# Side-chain swaps in a nanobody against a Flavonifractor phage tail protein

The site on this Flavonifractor phage tail protein posed a mixed chemical problem: an acidic helix lay beside a short strand, with hydrophobic side chains among the polar ones. A binder had to cover nonpolar surface while accommodating charges and backbone hydrogen-bonding groups. All structures and binding outcomes here were computed, and none was measured.

Target sequence: MKFSIDGQEFNVIVTELARKGRVSESKLSGDVKSGAHFRDIIGTYYDYEMTVGSNALSETEYDALFEILTAPVESHEVVLPYGAGTLSFRAYIEDTSDSMTADNGKTRRWGNLSVQFYAQKPQRRPA

Starting nanobody (VHH): DVQLVESGGGLVQPGGSLRLSCAASESISSIPAVAWYRQGPGEQRELVAVISNNGKTFYADSVKGRFTISRDNAKNMVYLLMSNLRPEDTAVYYCNRFLANPWGQGTQVTVSS

Folding the sequences together gives this model.
């Protein structure tokens, strides 16, 4: 599976990629006298959760990747799979997480690397 | 496409020092991280050092304390200063964007008396 962050593809294994569609409404939305909920639609945001396989990475490679994914920058340009093709958008990379899976004094291992991509703007707008 | 070209390899005696250079064709400040790798005779290529665009550095255990990676954004250069060299450091050294393909030709470092 191919993806890119800021124009660079990374030679890593992606073990899971979850696509989430979120139809967002503005603060002008609300309930009306009939009891119906009026929605002033902003658009659809496609957010992603990516899991990276750590087995093929050395400890140093893993730590450097974690630093890149947690860099304190405003946003990134990403290209991710969408249907049979790709979607290119600006994303916030947030909630990057992992867990320590082993520590025996000689070897320390981290794994379960998860990366969240949140769309900065809707990729689809109402007609 | 960013091109990264290695130079500075050579023959050096054990305990000696050598500085490798990596020249970039474009600004390195926009590259998330630059890495040095090496491949010894009959061995698989291994990571040696990484420097991120915010200056954070990472080293393989085998070179920690002996090698120093650094960057000069104004010159679009990344350097690997190798000190206290050992025969097992003999390898072809490659500079590349971290975790990227393809690879350049590399520069040979030979540590031998």
């Amino acid at each position: 599976m191919k993806f890119s962050i800021d124009g660079q593809e990374f030679n890593v294994i992606v073990t899971e990629l979850a696509r989430k569609g979120r139809v967002s409404e503005s603060k002008l939305s609300g309930d009306v006298k009939s009891g119906a909920h009026f929605r002033d639609i902003i658009g659809t945001y496609y957010d992603y959760e990516m899991t990276v396989g750590s087995n093929a990475l050395s400890e140093t490679e893993y730590d450097a990747l974690f630093e890149i994914l947690t860099a304190p920058v405003e946003s990134h340009e990403v290209v991710l799979p969408y249907g049979a093709g790709t979607l290119s958008f600006r994303a916030y990379i947030e909630d990057t997480s992992d867990s320590m899976t082993a520590d025996n004094g000689k070897t320390r291992r981290w794994g379960n690397l998860s990366v969240q991509f949140y769309a900065q703007k809707p990729q689809r707008r109402p007609a | 496409d960013v091109q990264l070209v290695e130079s500075g390899g050579g023959l050096v005696q054990p305990g000696g020092s050598l500085r490798l250079s990596c020249a970039a064709s474009e600004s390195i400040s926009s590259i998330p991280a630059v890495a040095w790798y090496r491949q010894g005779p009959g061995e698989q290529r291994e990571l040696v050092a990484v420097i991120s665009n915010n200056g954070k550095t990472f080293y393989a255990d085998s070179v920690k304390g002996r090698f120093t990676i650094s960057r000069d954004n104004a010159k679009n250069m990344v350097y690997l200063l190798m000190s206290n060299l050992r025969p097992e450091d003999t390898a072809v050294y490659y500079c590349n964007r971290f975790l990227a393909n393809p690879w350049g030709q590399g520069t040979q470092v030979t540590v031998s008396s």

Numbering is sequential along each chain and follows no antibody scheme. Initially, the binder's CDR2 and framework L47 met the target helix around T60 to I68, while CDR3 reached both the helix and the strand at target Q8 to F10. Each step was compared with the incumbent, the best design up to that point. Swaps always refer to the binder.

## CDR3 and its neighbors at the strand and helix

Step 1 was I31L+A100S. In CDR1, I31 had grazed target Q8, and in CDR3, A100 had grazed target Q8 and E9. The pair outperformed the start in silico and became the incumbent. S100 hydrogen-bonded to the backbone of target E9, while L31 remained peripheral. Binder P32 gained packing on target D6 and binder L99 on target V12, although binder Y59 lost its backbone hydrogen bond to target T60. The added hydroxyl plausibly helped secure the loop, but neither swap was tested alone.

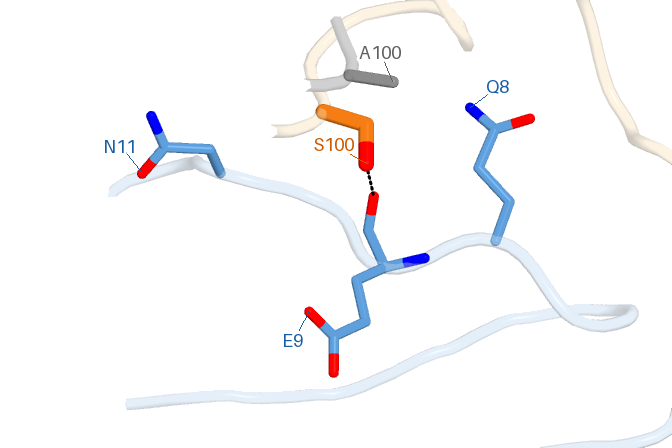
A100S is shown with target Q8, E9 and N11; in close-ups the old side chain is gray, the new one orange and the target's residues blue. Dashes in these pictures mark polar contacts in a single prediction; the text follows the consensus of the predictions, so the two can differ.

Step 2, R97S+S100G, changed two CDR3 residues. R97 had packed on target Q8 and hydrogen-bonded to the backbone of target G7, and S100 had bonded to target E9. The variant underperformed by a wide margin, with no reliable predicted pose. Shortening both side chains probably removed polar anchors, and glycine may have loosened the loop.

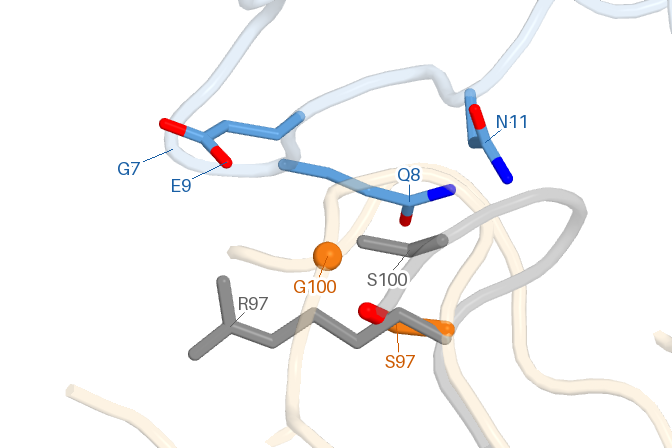
R97S+S100G is overlaid on the incumbent's pose beside target G7, Q8, E9 and N11.

In step 3, F98L+N101E, the outgoing CDR3 residues were F98, which packed on target E61, A64, L65 and I68, and N101, which rested on target N11. This design underperformed in silico. L98 preserved the backbone hydrogen bond from this position to target Q8 but packed only on A64, and E101 hydrogen-bonded to target N11. Binder P32 and L99 both lost target F10. Leucine seemed too small to replace the ring.

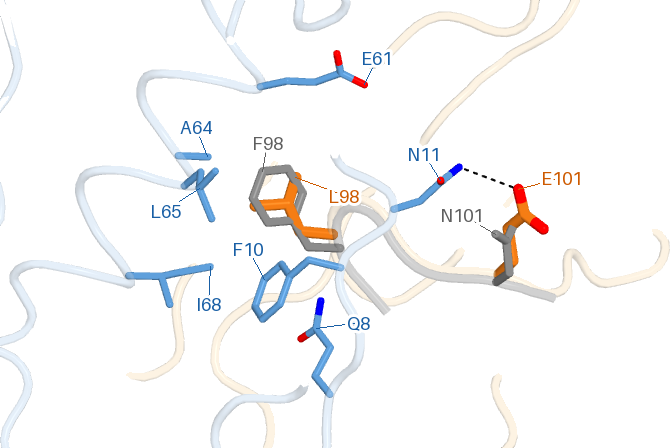
F98L+N101E is shown with target Q8, F10, N11, E61, A64, L65 and I68.

Step 4 combined F98K+L99V. Next to the helix-bound F98, L99 had packed on target F10, V12, L57, E61 and L65 and formed a backbone hydrogen bond with target N11. The variant fell far below the incumbent and could not be placed with confidence. Lysine likely brought charge into a largely nonpolar patch, while valine offered less reach.

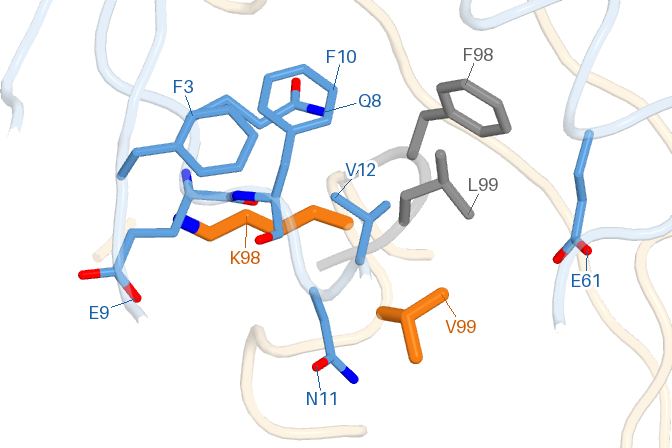
F98K+L99V is overlaid on the incumbent's pose near target Q8 to V12 and E61.

Step 5, L31I+F98L, replaced the leucine that brushed target D6 to Q8 and the ring lying against the helix. The incumbent outperformed it. L98 again packed only on target A64, and I31 grazed target Q8. Binder Y59 regained its bond to target T60, but binder P32 lost target D6, Q8 and F10. The recurring pattern suggested that the ring also helped seat CDR1.

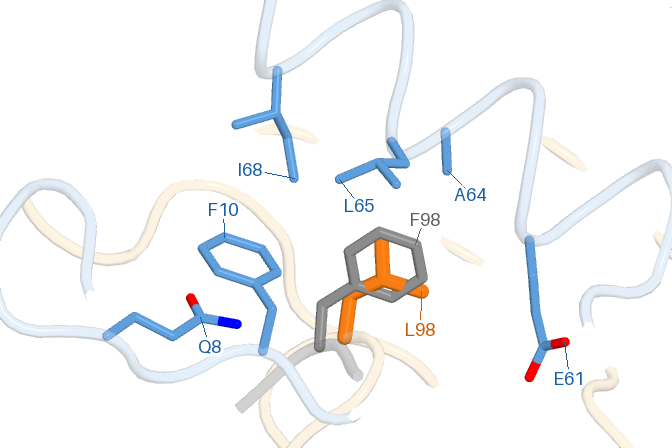
F98L is shown with target Q8, F10, E61, A64, L65 and I68.

With L99H+S100A, step 6 altered the leucine between helix and strand and the serine bonded to target E9. It underperformed heavily, and its pose was uncertain. Alanine at position 100 had been compatible with the starting complex, so suspicion fell mainly on polar histidine in a hydrophobic pocket.

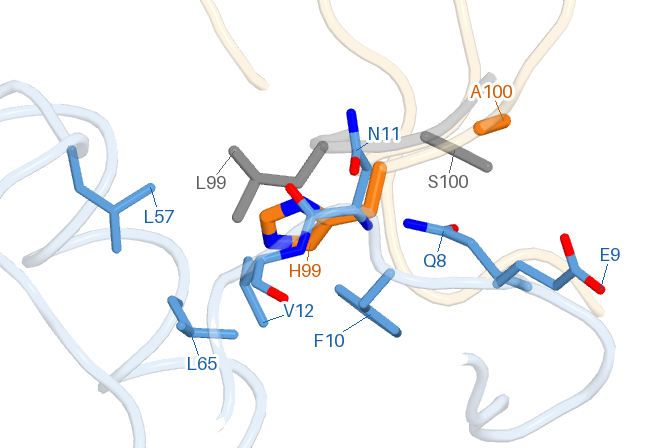
L99H+S100A is overlaid on the incumbent's pose near target F10, V12, L57 and L65.

Step 7 introduced F98L+N101P, where F98 had covered the helix and N101 had touched target N11. The result lagged far behind in silico, without a dependable pose. Since F98L had kept a pose alongside E101, proline was the likely additional burden, perhaps because it restricted the CDR3 backbone.

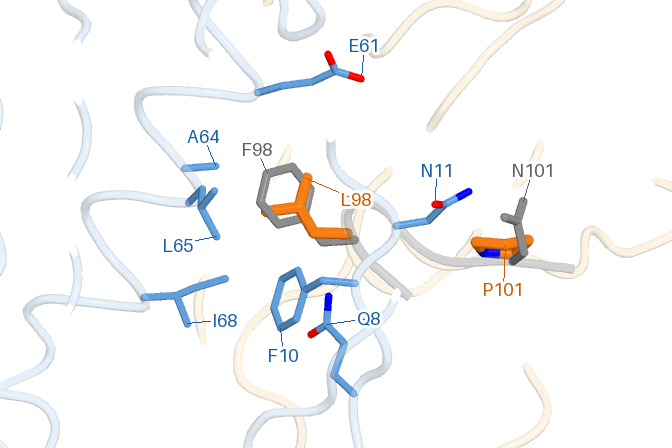
F98L+N101P is shown with target Q8, F10, N11 and helix residues including A64 and I68.

## CDR2 on the helix and CDR3 at the strand

Step 8 was F58R+R97S. In CDR2, F58 had packed on target D63, A64 and E67, while R97 had engaged target G7 and Q8. The pair underperformed severely and yielded no credible pose. Arginine might suit an acidic helix, but could lack the ring's flat fit over A64. R97S had also appeared in step 2, so the F58R contribution remained unclear.

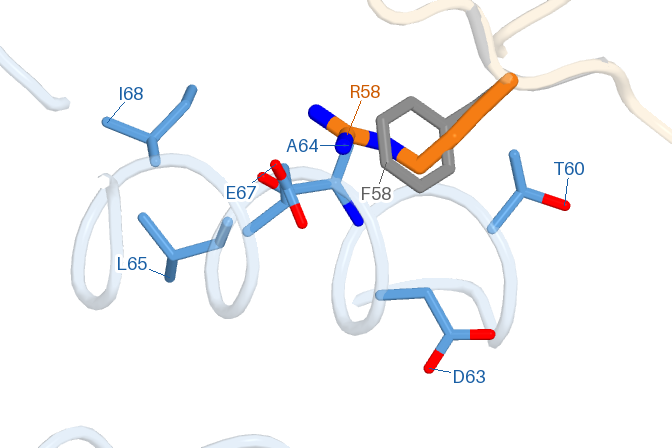
F58R is overlaid on the incumbent's pose beside target D63, A64 and E67.

Step 9, N54D+K56R, stayed within CDR2, where N54 had skimmed target E67 and K56 had formed a salt bridge with it. The variant roughly matched the incumbent in silico and was not retained. D54 made no persistent contact, while R56 preserved both the packing and the salt bridge. Either basic side chain appeared adequate.

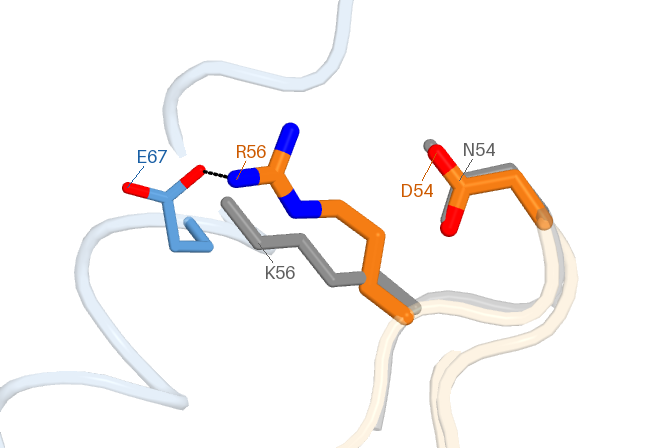
N54D+K56R is shown with target E67.

In step 10, N54S+R97W replaced that lightly engaged asparagine and the arginine touching target G7 and Q8. Computed performance dropped far below the incumbent's. S54 had no lasting contact, and W97 packed on Q8 without the bond to G7. Losing the contact at position 54 had been tolerated in step 9, which pointed toward the loss of arginine's long, polar side chain.

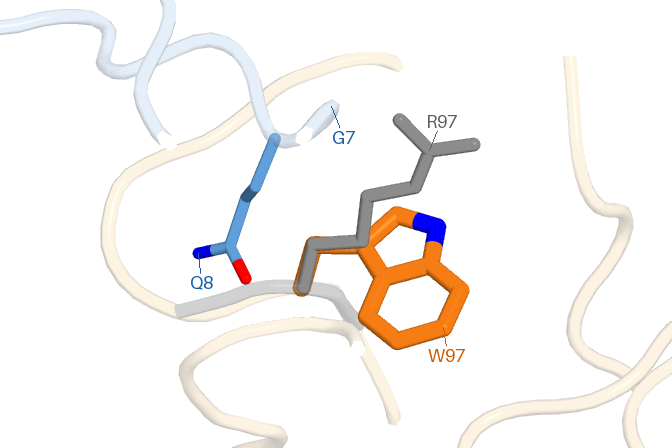
R97W is shown with target G7 and Q8.

## The CDR3 tip and the flanking loops

Step 11 paired S30F+F98M. In CDR1, S30 had only brushed target D6, whereas F98 had packed broadly on the helix. The design underperformed markedly, leaving its placement unresolved. Flexible methionine may have been a poor substitute for a rigid ring, though added bulk at position 30 could also have interfered.

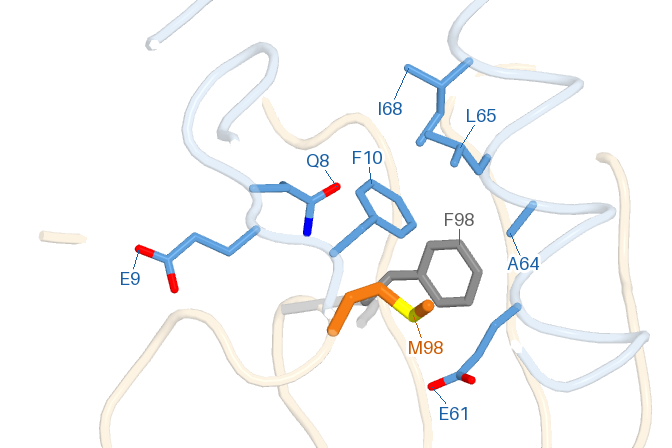
F98M is shown with target Q8 to F10, E61, A64, L65 and I68.

Step 12, S30P+L99Y, changed the same peripheral serine and the leucine packed among target F10, V12, L57 and L65. The incumbent outperformed it by far, and no trustworthy pose emerged. Tyrosine was possibly too large and polar for the pocket, and proline may have reshaped CDR1.

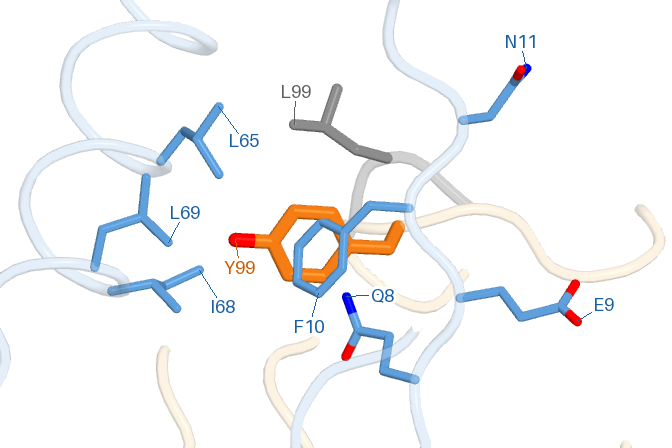
L99Y is overlaid on the incumbent's pose near target F10, N11, L65 and I68.

For step 13, K56T+F98N, the original residues had supplied the salt bridge to target E67 and the aromatic packing on the helix. This variant also underperformed badly, with no well-defined complex. Threonine could not supply the charge, and asparagine was presumably ill suited to target L65 and I68.

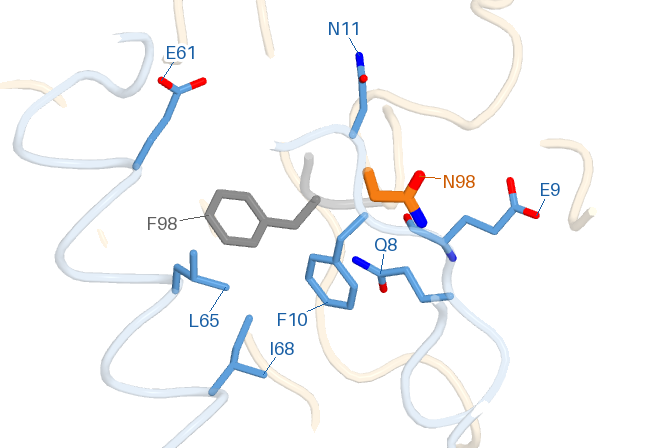
F98N is overlaid on the incumbent's pose near target F10, E61, L65 and I68.

Step 14, F98T+L99I, replaced both CDR3 residues that packed on target E61 and L65. A large deficit in silico followed, and the pose was again unreliable. Threonine offered much less nonpolar surface, and both new residues branched next to the backbone, which may have disturbed the fit along the strand.

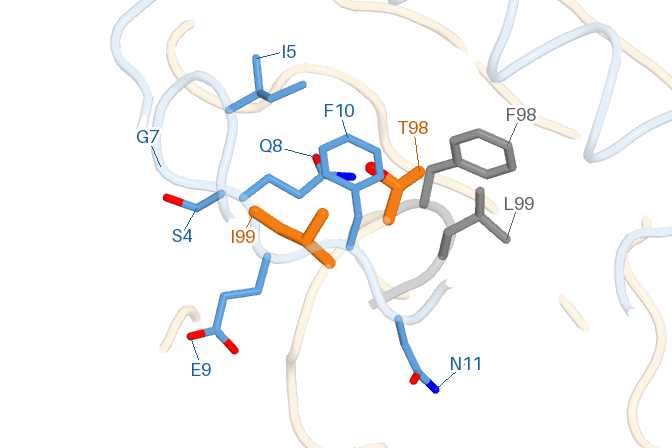
F98T+L99I is overlaid on the incumbent's pose beside target G7 to N11.

## CDR1 and CDR2 along the helix

Step 15 was S52L+N101S. In CDR2, S52 had made no steady target contact, and N101 had packed on target N11. The pair outperformed the incumbent in silico and replaced it. L52 packed on target E67 and I68, while S101 only grazed N11. Binder Y59 recovered its bond to target T60, and binder A33 lost target I68. Added hydrophobic cover on the helix was a plausible cause, although the swaps were not separated.

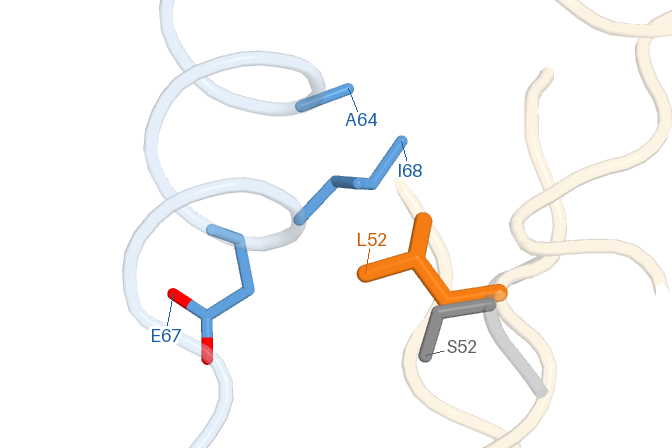
S52L is shown with target A64, E67 and I68.

Step 16 applied P32Y+Y59T to this new incumbent. In CDR1, P32 had packed on target D6, Q8, F10 and I68, and in CDR2, Y59 had made the backbone bond to target T60. The variant underperformed. Y32 kept Q8 and I68 and gained hydrogen bonds to both, but lost D6 and F10, while T59 scarcely reached T60. Binder R97 lost its packing on target Q8, and binder D61 approached the like-charged target E59. The new bonds apparently did not offset these changes.

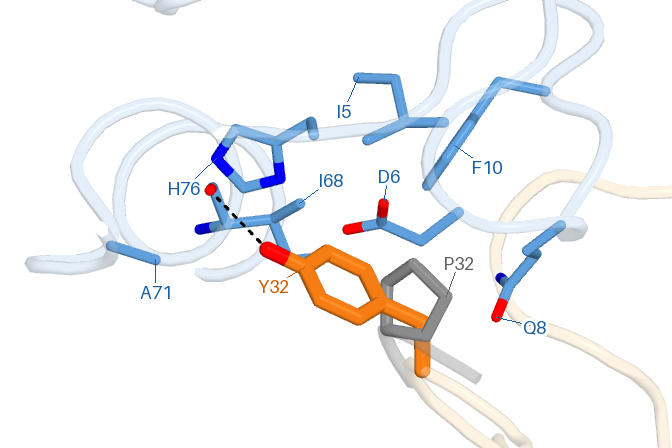
P32Y is shown with target residues including D6, Q8, F10 and I68.

Step 17, F58N+F98Y, changed the rings flanking target A64, of which F58 had also covered target D63 and E67, and F98 target E61, L65 and I68. The design underperformed greatly in silico and had no convincing pose. Asparagine removed aromatic surface, and tyrosine may have placed a hydroxyl in nonpolar surroundings; either could have been responsible.

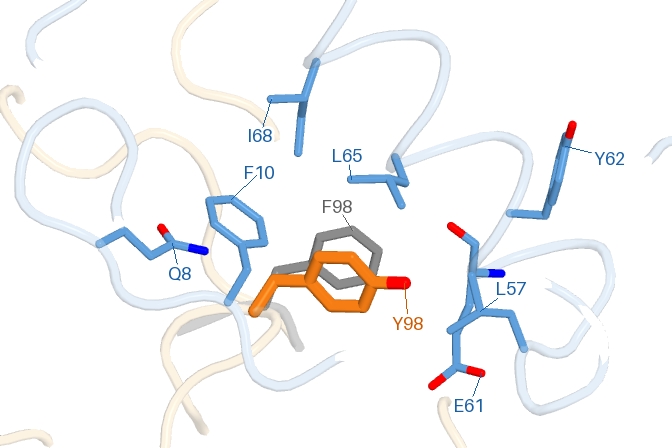
F98Y is overlaid on the incumbent's pose near target F10, L57, E61, Y62 and L65.

## What the target wants from a binder

The best design came from step 15 and carried I31L+S52L+A100S+N101S. It far outperformed the start in silico, with a confidently predicted interface.

Final sequence: DVQLVESGGGLVQPGGSLRLSCAASESISSLPAVAWYRQGPGEQRELVAVILNNGKTFYADSVKGRFTISRDNAKNMVYLLMSNLRPEDTAVYYCNRFLSSPWGQGTQVTVSS

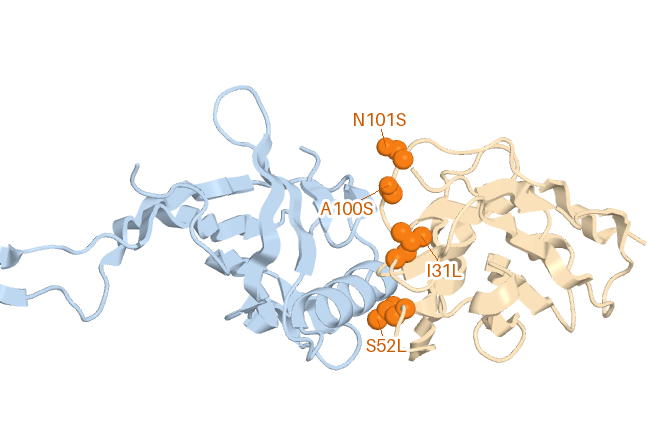
The final complex is shown with the target in pale blue, the binder in pale orange and side chains that differ from the start as orange spheres.

The predictions favored a hydrophobic CDR3 tip, with binder F98 against the target helix and binder L99 among target F10, V12, L57 and L65, both making backbone hydrogen bonds to the target. Around that tip, they favored arginine at binder position 97 beside target Q8, a small hydroxyl at 100 for the target E9 backbone, and compact proline at 32. Along the helix, the preferred binder had leucine at 52, phenylalanine at 58, tyrosine at 59, and lysine or arginine at 56 opposite target E67.

The predictions disfavored smaller or more polar residues at binder position 98, departures from leucine at 99, loss of arginine at 97 and proline at 101. Because every step changed two residues, these preferences remained inferences, best supported at repeatedly varied positions such as 98 and 99.